Minibinder design against an ASCH domain-containing protein

A leucine on a helix of the target offers a nonpolar knob around which a binder can gather its side chains. Nearby runs a strand in which an arginine sits between valines. The target is an ASCH domain-containing protein from Micrococcales, possibly a single domain of it.

Target sequence: MSPDVAPDAAAPADLTAAARLWRAYLDASGDPDGPWTVDRFAVTAAYATEIAAWVRTRGKRTTCDLVTSYLAGRGHVPEVGDRWVLVDGDGAPVHVLRTTHVRVGVLDDGDEAFALAEGDGSYDAWRAAHLDYLGELCVGRGEVFDPAATPVVLETFEVLASAPEQEPVPGQETGPGRVG

Starting binder: ERRLFRLEIASPRELDIFAGWARRYRREKGRSDEDRRAFEEAVAAARDELEASGGEPVTAEFWL

Predicted structure:
Amino acid sequence: MSPDVAPDAAAPADLTAAARLWRAYLDASGDPDGPWTVDRFAVTAAYATEIAAWVRTRGKRTTCDLVTSYLAGRGHVPEVGDRWVLVDGDGAPVHVLRTTHVRVGVLDDGDEAFALAEGDGSYDAWRAAHLDYLGELCVGRGEVFDPAATPVVLETFEVLASAPEQEPVPGQETGPGRVG
Amino acid sequence: ERRLFRLEIASPRELDIFAGWARRYRREKGRSDEDRRAFEEAVAAARDELEASGGEPVTAEFWL
């Protein structure tokens, strides 16, 4: 475990690898080429990696973030039809996604079906986790999170393509004589 | 410093949620009276477009 206690920001996206996954997606699907972006589900490396894995391991198909996250980032809220490459905390591309539904609302506009599709395990777990996470983001941005008034983006997406599963992180190789 | 922000608004309620928050955000940034009036004109324009859309979402841009 790293002794660094400050939030470990996710690594820059590997845009070359992302473009390769995008091309592989187009080749396999026959879908038209067009605009695409790169994004992740969380700001810290560990959380970004964990949540990205939920797309495969927990069937994650929804995500919820502050409107201010989009103000700080790309300057616009996602729109239906947008395609993008999800990256993990190391910046490695993992899925090509398409946004299929978007609402601007407040946290409690996420109903039980939305919450279950986030992957947290239950509505109560989802709500508690998002109160904590969005609250922390607001504090870091000089705002107060109000679950009844602070706007969030409630987004649903589909998976268009997936990268092959990653090899273990460097240093986890177990072959004879490799660790030495 | 102000930033242009774009979003789709699908209902008057969504506009109200966004604009209510945006007013507080902009107040904390100390926007001038003239700038505040321009923001409220943009909100009113988005509301008019939404009413004219017949229930379709509208794309709106706001200086924040």

All structures and outcomes here reflect a computed view of the interface, not laboratory measurements. The binder has 64 residues, and every residue numbered higher belongs to the target.

At the start, binder R3, F5, Y25 and L64 surround target L71. The binder's first strand follows target G75 to E79, while its first helix makes salt bridges from R13 to target D109 and from E14 to target R103. Each round modifies the running best, initially this design, and substitutions carry forward only where stated.

Round 1 combines F5Y, L7I and Y25R, and predicted affinity is far lower. Binder F5 had nestled among target V67, Y70, L71 and V77, with L7 against V77 and Y25 against L71. A new hydroxyl and a charge may suit this nonpolar patch badly, but the variant cannot be placed reliably.

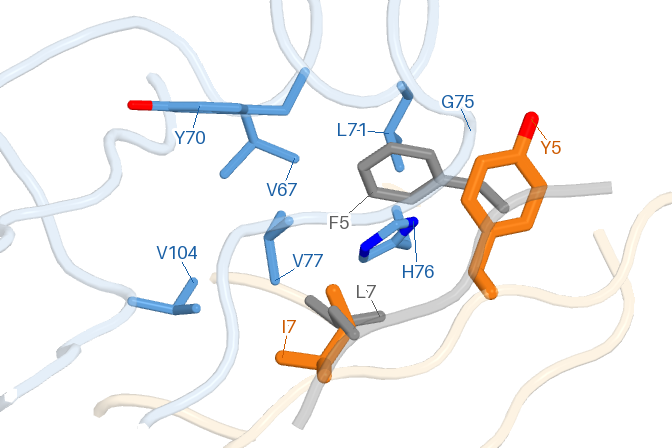
Binder F5Y and L7I near target V67, Y70, L71 and V77, with old side chains gray, new ones orange and target residues blue. Only one of the repeated predictions is pictured each time, with dashes for its possible hydrogen bonds; the text goes by what most predictions agree on, which may be fewer bonds.

In round 2, R3Y and E8R are expected to hurt greatly. Binder loop residue R3 had hydrogen bonded to the backbone of target L71, A72 and G73, a network tyrosine could hardly reproduce. R8 might seem to complement target E79, but there is no dependable pose to judge by.

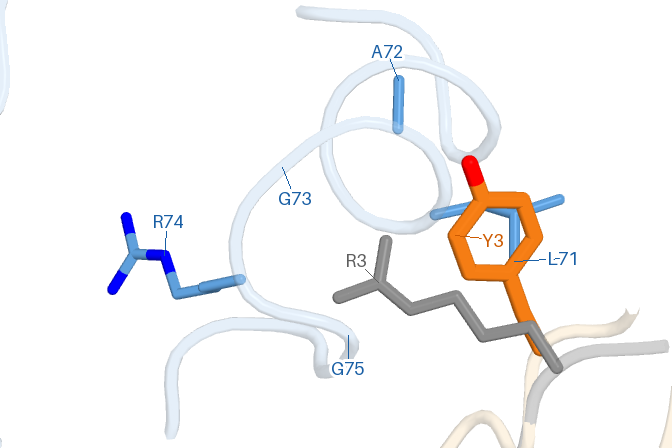
Binder R3Y, overlaid on the earlier pose, beside target L71 to G75.

Round 3 puts I17L, W21T and E28Y in the first helix, giving a poorer predicted binder. L17 keeps target G105 but loses V106 and P151, while T21 keeps P151 but loses T68. The pose shifts, and position 28 stays off the interface. Thinner nonpolar coverage around P151 is a plausible cause.

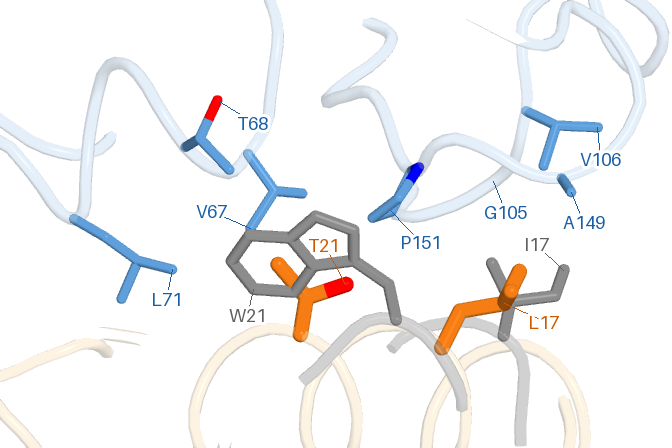
Binder I17L and W21T with target T68, G105, V106 and P151.

Round 4 brings R3M, F5I and E14D, and predicted affinity is essentially unchanged. M3 gives up the arginine's hydrogen bonds, I5 reaches only target L71 and V77, and binder R6 loses its backbone pairing. D14 preserves the salt bridge to target R103, though close to acidic D109. The contacts do not explain why these losses are tolerated.

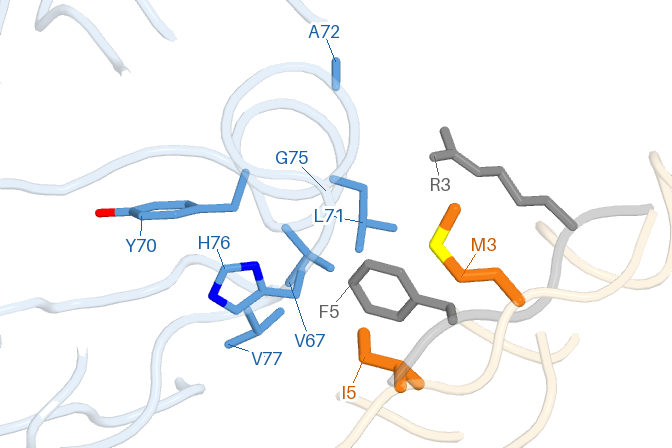
Binder F5I and R3M with target Y70, L71 and V77.

With E8D and F18I in round 5, the predicted effect is negative. The shorter D8 no longer rests against target E79, yet their like charges remain close. Helix residue I18 adds target V104 and P151 to its V67 contact, but binder F5 slips from Y70 and G75, so losses elsewhere may outweigh the local gain.

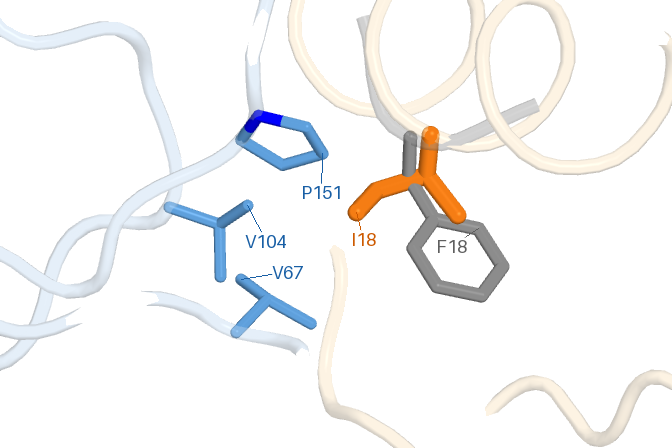
Binder F18I with target V67, V104 and P151.

Round 6, E8N with E14R, yields a much poorer predicted binder. It adopts a different pose, with N8 grazing target G142 and E143 and R14 finding no lasting partner. Losing the salt bridge between binder E14 and target R103 may remove an anchor.

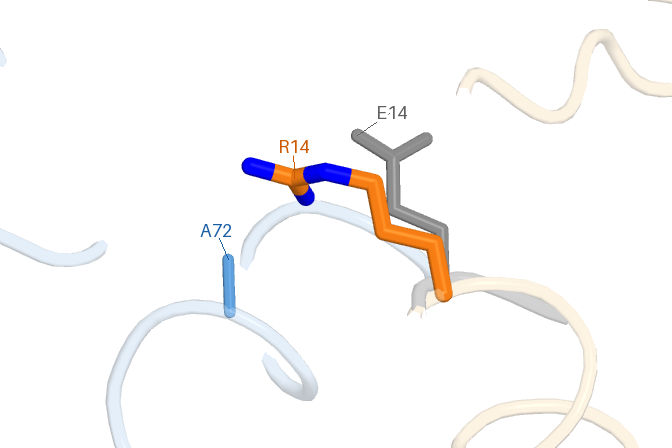
Binder E14R near target A72, with the old binder overlaid on the new pose.

Round 7 introduces E8A, F18A and T59Y, and the predicted effect is strongly negative. No clear binding mode emerges. The alanines remove side chains that had met target E79 and V67, while T59, on the second strand, had only brushed E79. Lost packing is a likely contributor.

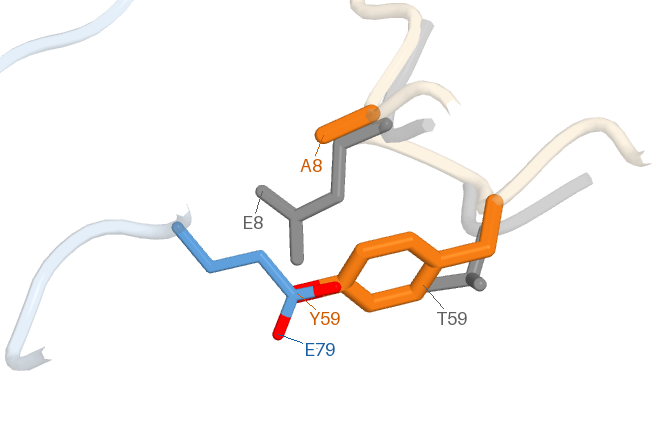
Binder E8A and T59Y, overlaid on the earlier pose, beside target E79.

F5L, E8I and R13Y, in round 8, are expected to hurt. The smaller L5 loses target V67, H76 and V77, and Y13 trades the salt bridge with target D109 for a hydrogen bond and packing. I8 removes the like charge beside target E79, apparently without making up the difference.

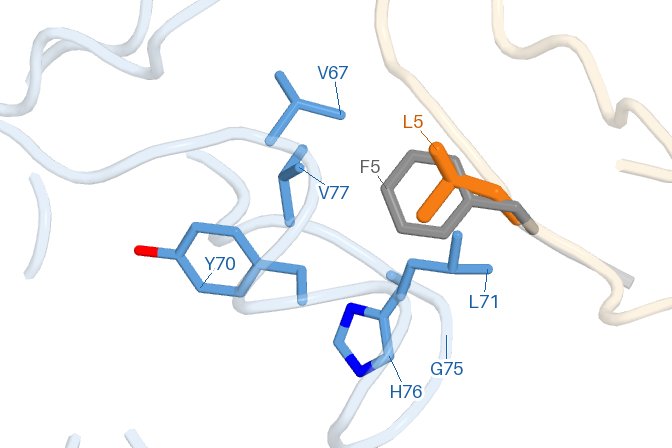
Binder F5L with target V67, Y70, L71, H76 and V77.

Predicted affinity is much lower in round 9, with F5Y, R13E and R24E. E13 puts an acid where the binder had paired with target D109, whereas R24 had only skimmed A149. The pose is uncertain. Both variants containing F5Y fare badly, but neither isolates it.

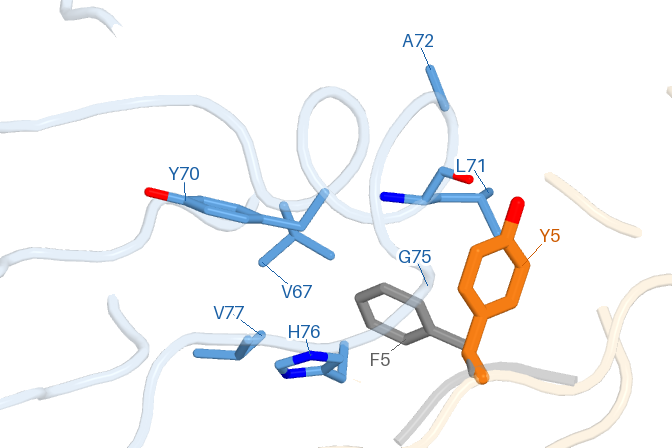
Binder F5Y, overlaid on the earlier pose, with target V67, Y70, L71 and V77.

Round 10 pairs E8M with E14T, for a large negative predicted effect. The binder settles differently, with M8 against target E143 and V144 instead of E79, and T14 disengaged. As in round 6, a changed pose accompanies replacement of both glutamates, suggesting that one or both help orient the binder.

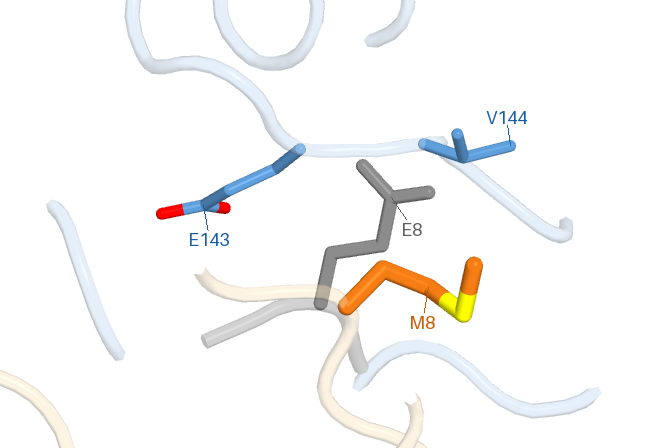
Binder E8M with target E143 and V144, the old binder overlaid on the new pose.

In round 11, R3V, E14Q and L64Q make a far poorer predicted binder. Its placement is unresolved. Valine cannot supply arginine's side-chain hydrogen bonds, Q14 has no charge to offer target R103, and Q64 makes a neighbour of target L71 polar. Any of these could contribute.

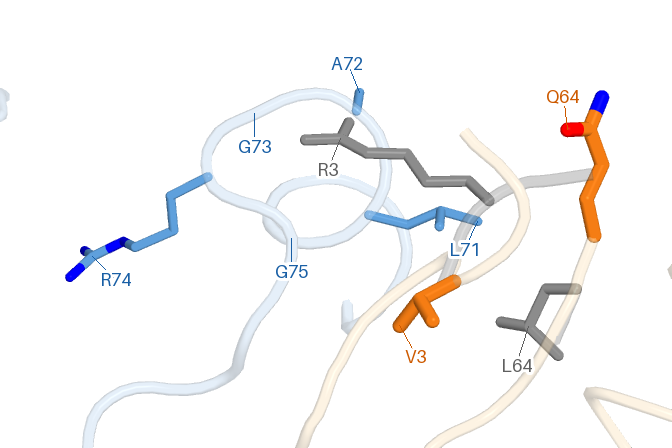
Binder R3V and L64Q, overlaid on the earlier pose, beside target L71 to G75.

Round 12 combines L7F, W21T and R36V, and predicted affinity is higher, making this the running best. Where L7 had touched target V77, F7 lies along V102, R103 and V104. The pose shifts, binder E8 gains a hydrogen bond to target H101, and R3 now bonds to the backbone of Y70 and G75. T21 keeps target P151 but loses T68, and position 36, in the second helix, has no stable contact.

The broad ring of F7 against the target strand is an appealing explanation, since W21T also appeared in the unsuccessful round 3. Still, no variant separates these substitutions.

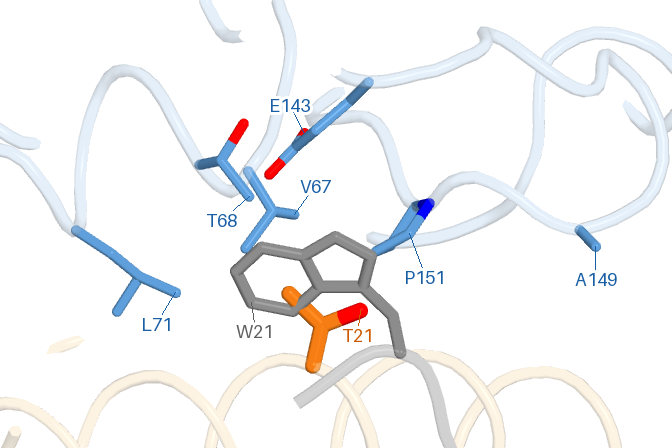
Binder W21T with target T68, L71 and P151.

Round 13 tries R3L and L64W, which are expected to hurt badly. L3 touches target V77 but forfeits the hydrogen bonds to Y70 and G75, while the bulkier W64 finds nothing beyond L71. Binder F7 and E8 also lose contact with target R103, hinting that changes near L71 unsettle the strand contacts.

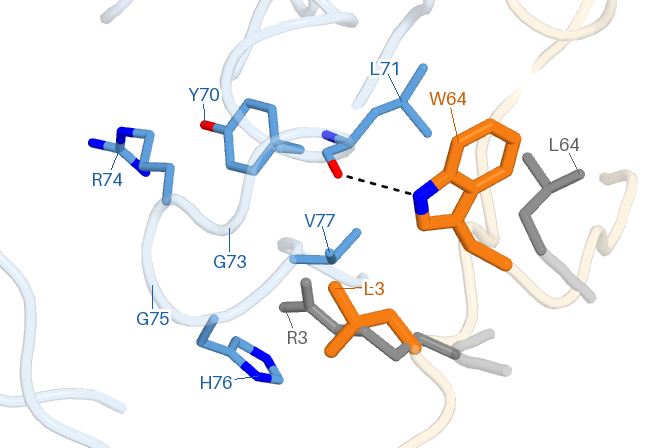
Binder R3L and L64W with target Y70, L71, G75 and V77.

With L4F and R24K in round 14, the predicted effect is positive, and both join the running best. On the first strand, L4 had scarcely reached target V77 and E79, whereas F4 rests against E79. Binder R3 regains target L71, and F5 regains V67. K24 drops a salt bridge that R24 had formed with target E143, and binder R13 loses a hydrogen bond to A148. Closer packing may more than repay those polar losses.

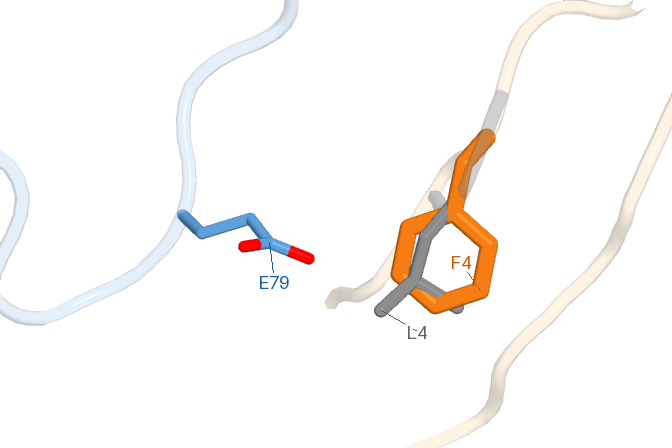
Binder L4F beside target E79.

Round 15, E14R with R26M, leaves predicted affinity about level. R14 exchanges the salt bridge with target R103 for one with D109 and also touches V106, while M26 stays clear of the target. Binder K24 pairs with target E143, but R3 loses L71 and F5 loses V67. With both charges nearby, position 14 can apparently find a partner either way.

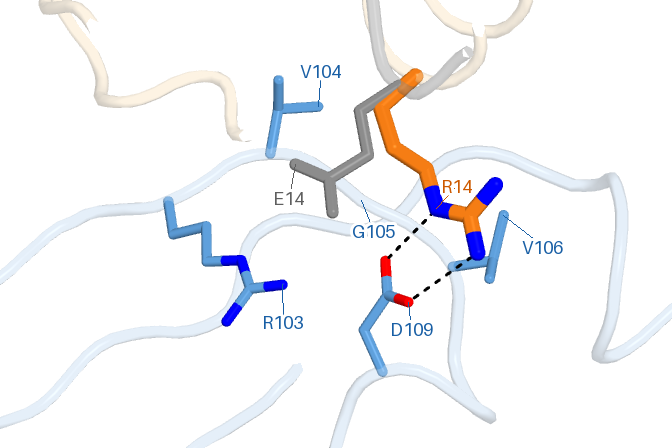
Binder E14R with target R103, V106 and D109.

In round 16, E14R with A38E gives sharply lower predicted affinity. No trustworthy pose results. A38, in the second helix, had no lasting target contact, so the contacts do not explain the difference from round 15.

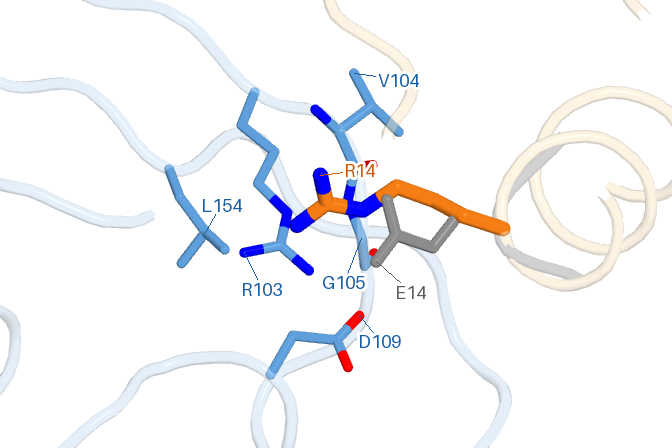
Binder E14R, overlaid on the earlier pose, with target R103 and D109.

Round 17 joins A10P, E14R and L64V, and the result is a poorer predicted binder. Loop residue P10 meets target V104, R14 again pairs with D109, and V64 still touches L71. Binder Y25 gains a hydrogen bond to the L71 backbone, but R3 loses its packing there and F4 leaves target E79, which may matter more.

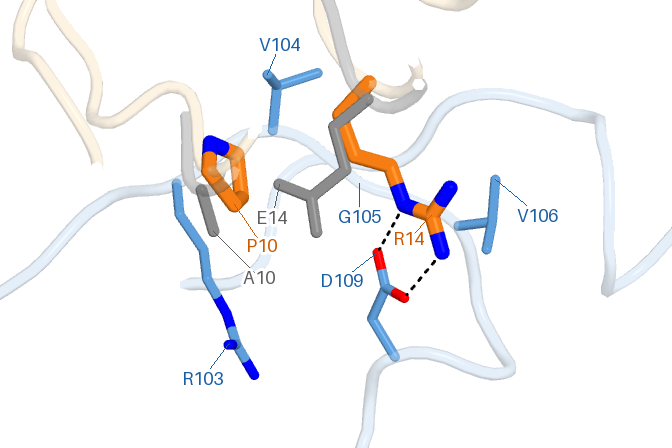
Binder E14R and A10P with target R103, V104 and D109.

Round 18 uses E14R and L64V alone, and the predicted effect is heavily negative. R14 bridges to target D109 but sits near the positive R103. V64 retains target L71, while binder R3, F4 and E8 lose packing against L71, E79 and H101 respectively. Comparison with round 17 suggests that A10P softens the damage, perhaps by keeping R14 away from R103.

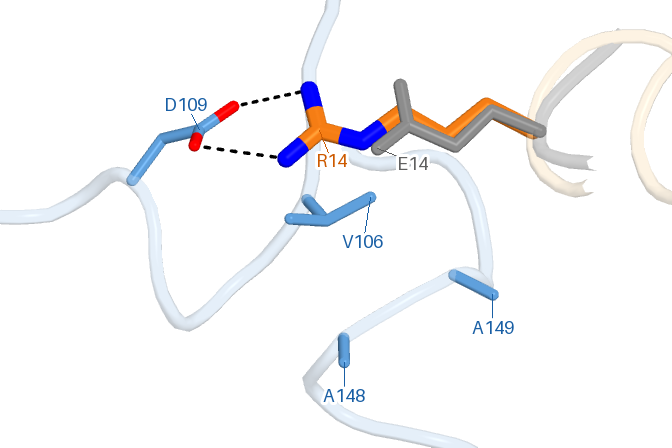
Binder E14R with target V106 and D109, the old binder overlaid on the new pose.

The overall best is the round 14 design, carrying L4F, L7F, W21T, R24K and R36V. Its predicted affinity is far higher than that of the starting binder, and its interface is modelled with confidence.

Final binder: ERRFFRFEIASPRELDIFAGTARKYRREKGRSDEDVRAFEEAVAAARDELEASGGEPVTAEFWL

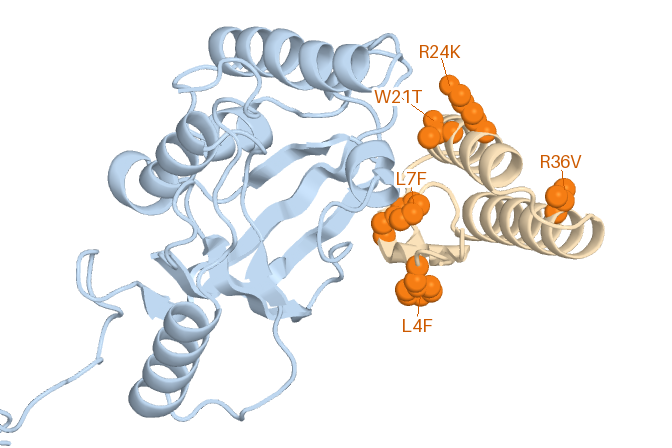
The final complex, with the target pale blue, the binder pale orange and side chains that differ from the start as orange spheres.

The predictions favor a binder that encloses target L71 while pairing with the H101 to V104 strand. At L71, that means arginine at binder position 3 to hydrogen bond to the nearby backbone, supported by hydrophobic F5, Y25 and L64, although M3 and I5 are tolerated in one combination. Along the binder's first strand, they favor phenylalanines at 4 and 7, against target E79 and V102 to V104. Glutamate at 8 bonds to target H101 while its backbone pairs with V102 and V104. In the binder's helix, nonpolar I17 and F18 cover target V67, V104, V106 and P151, a small threonine suffices at 21, and an acid at 14 facing R103 is the most dependable choice.

Variants that lose that acid never improve the prediction. Those that replace E8, shrink F18 or add polarity around target L71 fare worse. Such changes are best avoided, with the caveat that each was tested only alongside other substitutions.